Mutational analysis of a minibinder against Vibrio YjaB

The target is YjaB, a putative N-acetyltransferase from Vibrio, and the sequence used may represent a single domain of the protein. The binder is an 88-residue miniprotein.

Target sequence: MYIKKAEVEDIEKIIELVVEVARHDIFPGLTEEGQAYFLSVVANEVRVSVLGADYQSVKLVIDGQLLGFAAIKKGHYITKLFVAGCIQGCGIGRKLLDHLISEFVTSETLALKASPNAVAFYQANGFSIEGQEEEINGIRYIPMKRVLSEMTQRAG

Starting binder sequence: GREIVEESVEKAEKLLEKFKGKKNYEIVFALYNESGDEDDDELYVGLYILEYEGDDEFPLKPYWVGARLPKEEAEELYNRIKKLVEKL

Here is the predicted structure of the unmutated complex.
Amino acid sequence: MYIKKAEVEDIEKIIELVVEVARHDIFPGLTEEGQAYFLSVVANEVRVSVLGADYQSVKLVIDGQLLGFAAIKKGHYITKLFVAGCIQGCGIGRKLLDHLISEFVTSETLALKASPNAVAFYQANGFSIEGQEEEINGIRYIPMKRVLSEMTQRAG
Amino acid sequence: GREIVEESVEKAEKLLEKFKGKKNYEIVFALYNESGDEDDDELYVGLYILEYEGDDEFPLKPYWVGARLPKEEAEELYNRIKKLVEKL
Repeated sequence: MYIKKAEVEDIEKIIELVVEVARHDIFPGLTEEGQAYFLSVVANEVRVSVLGADYQSVKLVIDGQLLGFAAIKKGHYITKLFVAGCIQGCGIGRKLLDHLISEFVTSETLALKASPNAVAFYQANGFSIEGQEEEINGIRYIPMKRVLSEMTQRAG
Repeated sequence: GREIVEESVEKAEKLLEKFKGKKNYEIVFALYNESGDEDDDELYVGLYILEYEGDDEFPLKPYWVGARLPKEEAEELYNRIKKLVEKL
């Protein structure tokens, strides 16, 4: 298993992963309109996360298979975090999150907008709900924040 | 195909004109192979504009023009959109 920078050559496989995970984890909470909108934008959202100057993104590879993807913007805003269903519940999501923090975070706070199915995962990883649930084009989002300054207290 | 190239240039021109004189946006523009298949003769050309509102760092509404095309057409599309981007 390794985590490395996502490259433009990975984009097609990343899109496939994100769509597959979203169909299982996100779509049950969406209307057909929301599902269609998600599918209409997700490829370009992945492309921006890999190509954009303000973005850093990583792939997780196991036995030559791309099974995870995560991206962060401007060193504090997590834009994507996806783990293949076959390896969910094995601490892989936390490994991706920890990798983003150790490599790319430049702020004392992290922010994101979580799909409802992911709120418990982020709460277990130190995030708190920051505002009311939003719905944009049929896609549901919950703003969440984590303060890292408390985690920089070394066990002395 | 040629029809996709012309349509994409027209869309890019209309999109960029919409943002002329605006301040709160980011442009992402690239030409690349996105499949990882060395035998794939196609490249992707993508123009993305992310419009932000005030101090909100979360993208509210992305705009895009993109196509996967044979290499020669993709390079032509890229160069034609590049000239439009440079005028913005």

The site on the target includes a helical stretch around V8, I11 and E12, and a second helical stretch bearing V41, N44, E45, R47, V48 and L51. It continues over D54 and Y55 to a region of strands and loops that contains K73, K74, H76, Y77, K113, I136 and Y141. The binder meets this surface with three strands and nearby loops.

All structures here are computed, and each change in binding reflects how a structure prediction model rates the variant's interface, with nothing measured. Each variant is built on and compared with the incumbent, the best design so far.

1. E34->L leaves predicted binding about the same, and the starting design remains the incumbent. Binder E34, in a loop, lies against target I11, forms a salt bridge with R47 and shares a backbone hydrogen bond with E12. Leucine only grazes V8 and E12. Neighbouring contacts lapse too, but new ones at the far end, including a salt bridge from binder D56 to target K113, may compensate.

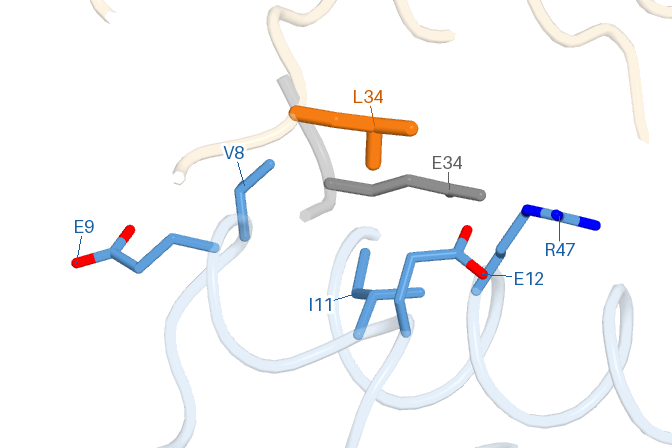
E34->L with target V8, E9, I11, E12 and R47, showing the old side chain in gray, the new one in orange and target residues in blue. These views use one predicted model apiece and draw its polar contacts as dashes; the text follows the consensus of the predictions, so the two can differ.

2. Y32->V is disfavored by the calculation and is discarded. On the binder's first strand, Y32 covers the hydrophobic patch formed by target V8, I11 and L51, whereas valine reaches only V8. The short side chain probably leaves too much of this patch uncovered.

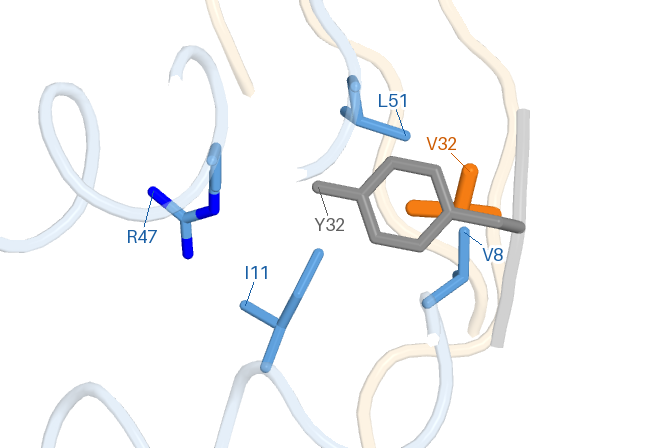
Y32->V with target V8, I11, R47 and L51.

3. N33->D makes no appreciable difference to the score and is not retained. Both residues sit in a binder loop at the fringe of the interface, in only marginal contact with target V8 and E9. The added negative charge may be too peripheral to matter.

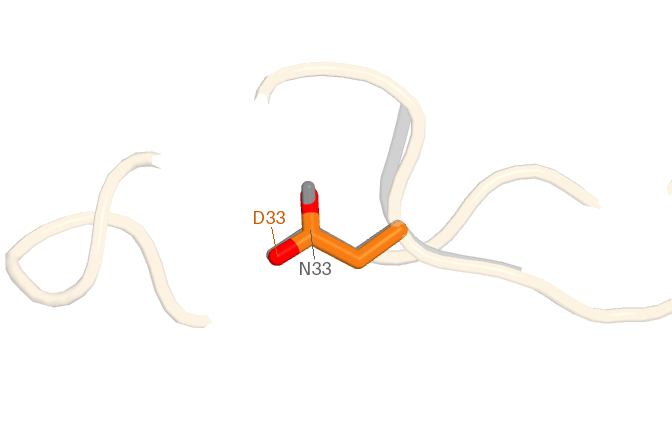
N33->D, with no target residue close enough to be drawn.

4. Y32->H comes out level in the prediction, so tyrosine stays. Histidine gives up target I11 but, unlike valine, still reaches L51 as well as V8. This suggests that a flat ring able to span the patch serves adequately, even when it is smaller and more polar.

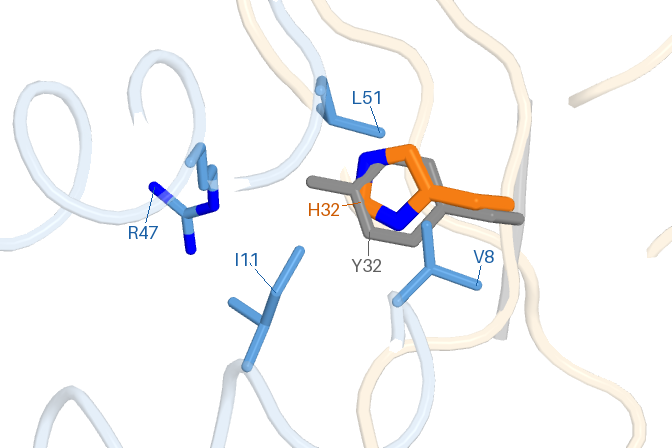
Y32->H with target V8, I11, R47 and L51.

5. F58->I is neutral by the score and is set aside. Binder F58 rests on target Y77 and K113 from a loop, and isoleucine keeps both contacts. An aromatic ring therefore seems unnecessary here.

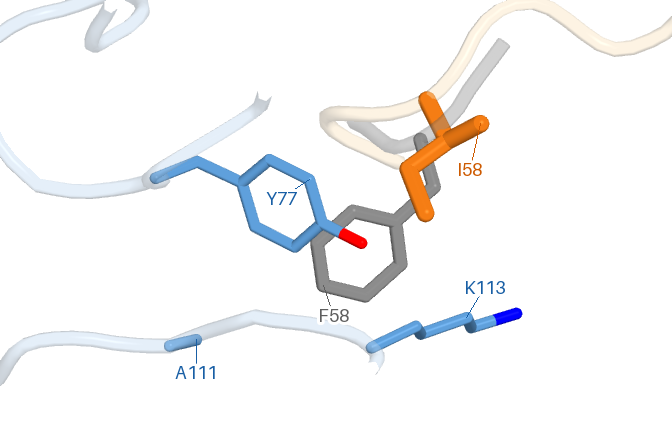
F58->I with target Y77, A111 and K113.

6. L50->Q is predicted to improve binding, and this variant becomes the incumbent. On the binder's second strand, leucine's nonpolar contact with target Y55 gives way to a hydrogen bond from glutamine. An amide is a natural partner for a tyrosine's polar groups, which may explain the gain. Binder F58 also picks up target I136 and Y141, while the hydrogen bond from binder Y48 to target N44 is lost.

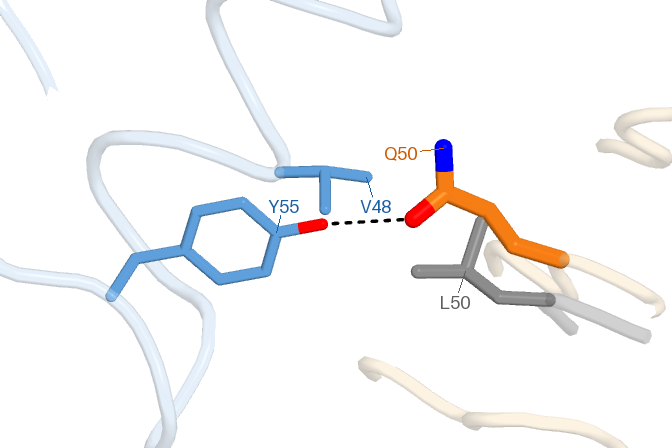
L50->Q with target V48 and Y55.

7. With E34->Y, the modelled interaction gets much weaker, and glutamate is kept. Tyrosine lies against target E12 and hydrogen-bonds to it, but the R47 salt bridge, the I11 contact and the loop's backbone hydrogen bonds to E9 and E12 all disappear. Leucine lost these too without a penalty, so their loss is not a sufficient explanation. The bulky ring may displace the binder in a way that leucine does not.

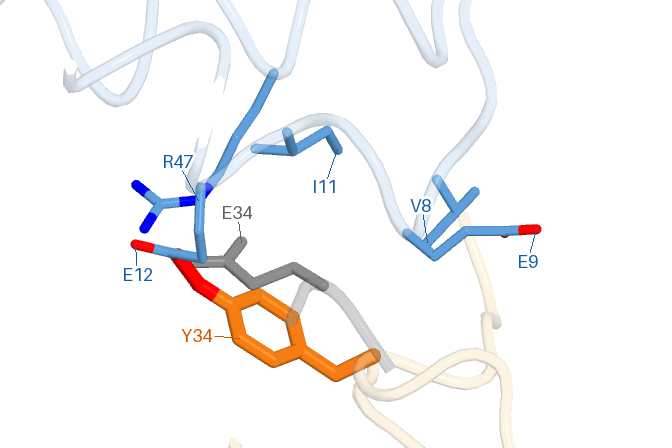
E34->Y with target V8, E9, I11, E12 and R47.

8. A30->V comes out far behind in the prediction and is dropped. Either residue on the first strand contacts target L51. With valine, however, binder E34 and G36 lose their backbone hydrogen bonds to the target, and binder Q50 loses its bond to Y55. A few new contacts appear, but the pattern suggests that the branched side chain crowds L51 and shifts the sheet.

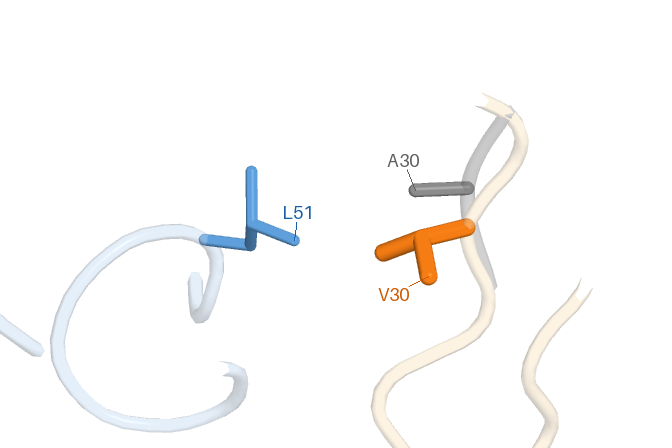
A30->V with target L51.

9. P62->M is favored by the calculation and joins Q50 in a new incumbent. Proline, on the binder's third strand, makes no consistent target contact, whereas methionine reaches across to lie on target N44 and E45. Its flexible side chain plausibly buries more of this helix, and removing proline may also ease the strand's geometry. Elsewhere, binder V28 gains target V48, the backbone of binder L60 bonds to target N137, and binder Y32 replaces binder Y44 as a hydrogen-bond partner of target R47.

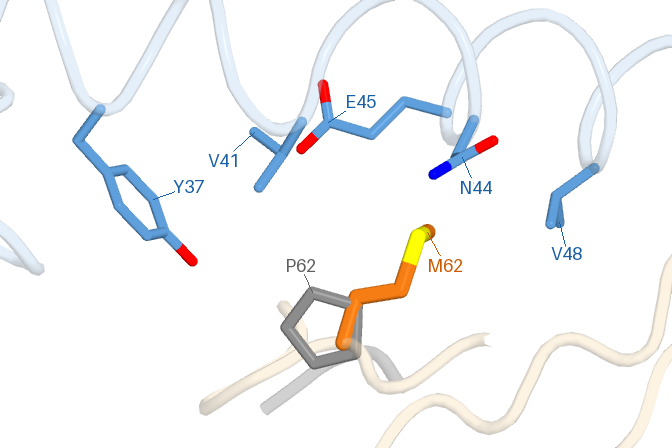
P62->M with target Y37, V41, N44, E45 and V48.

10. Y32->F is superior by the score and is carried forward with Q50 and M62. Phenylalanine still covers target V8, I11 and L51, and it lies against R47 where tyrosine had formed a hydrogen bond. Binder Y44 recovers its own bond to R47. Taken with valine and histidine, the result suggests that this largely nonpolar patch suits a full-sized ring and has no need for the hydroxyl.

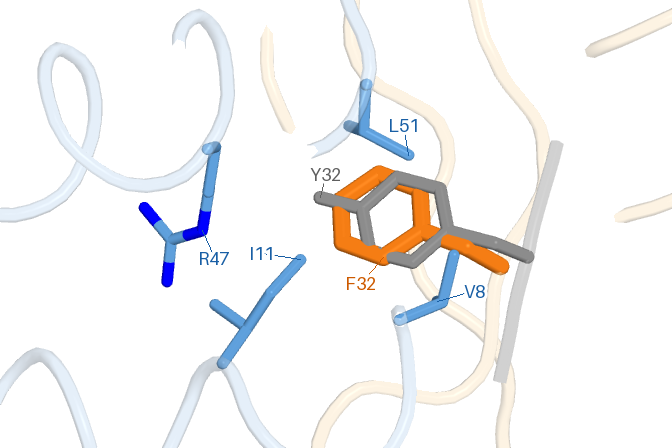
Y32->F with target V8, I11, R47 and L51.

11. G66->Q has little effect on predicted binding and is not adopted. Glycine on the third strand has no stable target contact, while glutamine hydrogen-bonds to target N44. At the same time, binder Y44 loses both its packing and its hydrogen bond with target R47, so the gain and the loss may cancel.

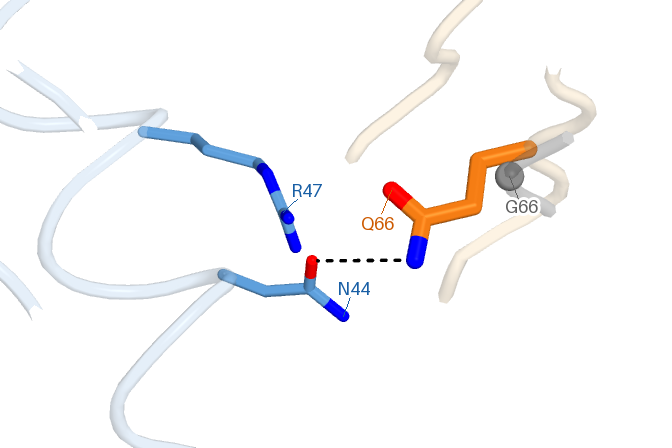
G66->Q with target N44 and R47.

12. F58->E ties with the incumbent in the calculation, and phenylalanine remains. In the incumbent, the ring contacts target K113, I136 and Y141. Glutamate keeps only K113 of these but adds a hydrogen bond to Y77. The mixed polar and nonpolar surface here appears to accept quite different side chains.

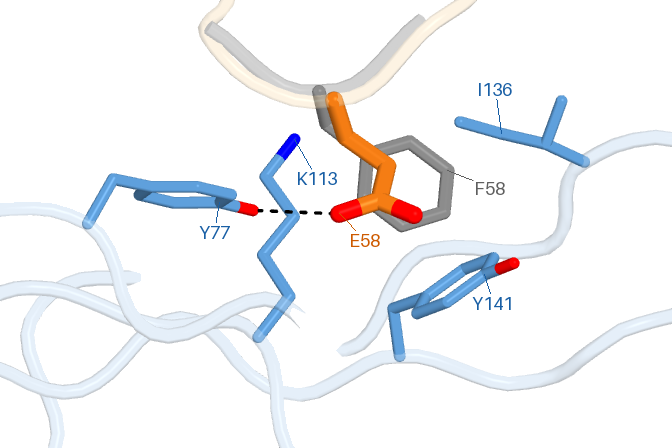
F58->E with target Y77, K113, I136 and Y141.

13. K61->A leaves the modelled interaction essentially unchanged and is not kept. Neither residue at this third-strand position engages the target consistently. The bond from binder Y44 to target R47 is lost, as in several other neutral variants, which suggests that it contributes little.

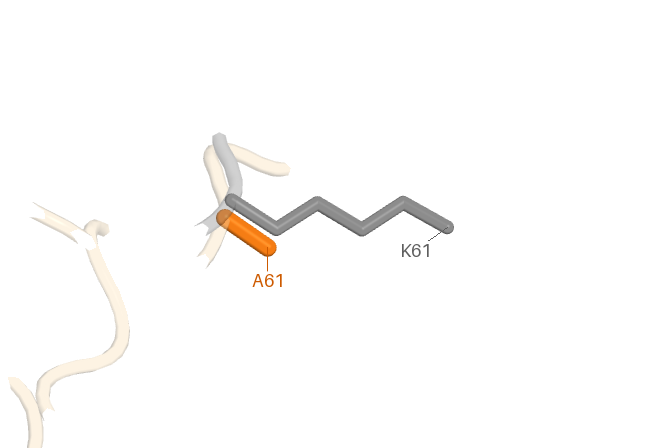
K61->A, with no target residue close enough to be drawn.

14. E26->N is predicted to impair binding severely, and the incumbent stands. Binder E26, on the first strand, forms salt bridges with target K73 and K74 despite lying near the like-charged D54. The shorter, neutral asparagine loses both lysines and only brushes D54. The attraction to the lysines probably far outweighs any repulsion from the aspartate.

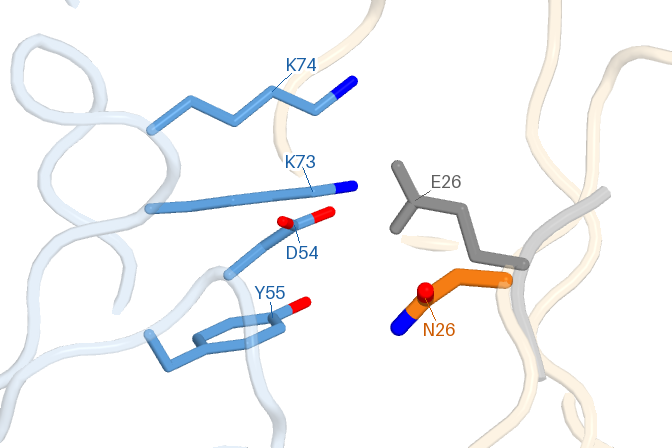
E26->N with target D54, Y55, K73 and K74.

15. L60->F is neither favored nor disfavored, so leucine is retained. Both residues, on the third strand, only skim target I136 and N137. The larger ring finds no further contact, consistent with a position at the edge of the interface.

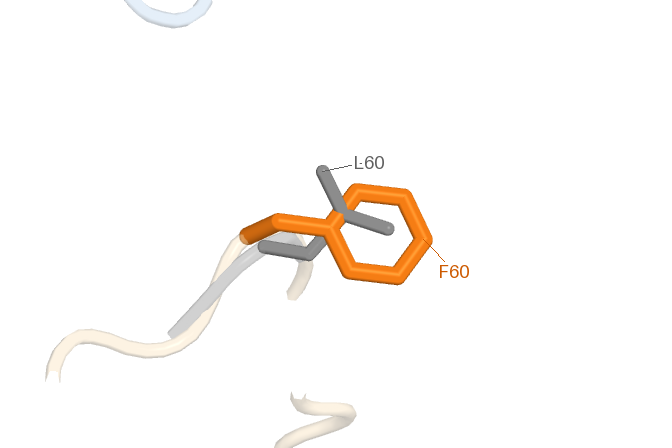
L60->F, with no target residue close enough to be drawn.

The best design overall is variant 10, which carries Y32->F + L50->Q + P62->M. It comes out far ahead of the starting design in the prediction, and its interface is modelled with confidence.

Final binder sequence: GREIVEESVEKAEKLLEKFKGKKNYEIVFALFNESGDEDDDELYVGLYIQEYEGDDEFPLKMYWVGARLPKEEAEELYNRIKKLVEKL

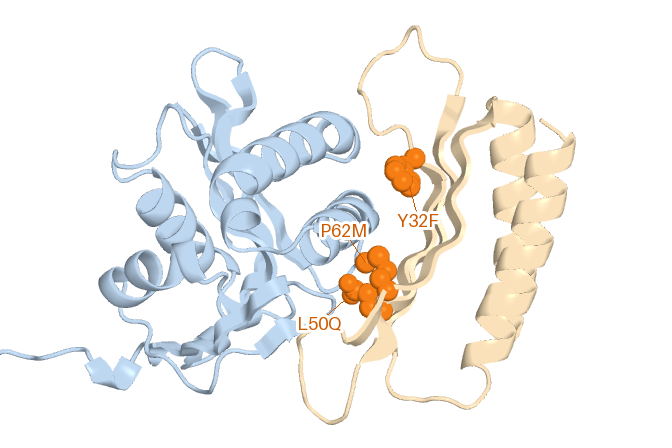
The final complex, with the target in pale blue, the binder in pale orange and the side chains that differ from the start as orange spheres.

For this target, the predictions favor a binder that covers the hydrophobic patch at V8, I11 and L51 with an aromatic ring, best supplied by phenylalanine at binder position 32. Nearby, position 30 should stay as small as alanine against target L51. They also favor an acidic side chain at position 26 for target K73 and K74, a hydrogen-bonding glutamine at 50 for target Y55, and a long, flexible methionine at 62 over target N44 and E45. Binder V28, Y48 and W64 add further packing along the target stretch from V41 to G52, although they are not varied here.

Binder positions 33, 58, 60, 61 and 66 tolerate the mutations tried, without predicted gain. The calculation argues against valine at 30 or 32, tyrosine at 34, and exchanging the glutamate at 26 for a short neutral residue.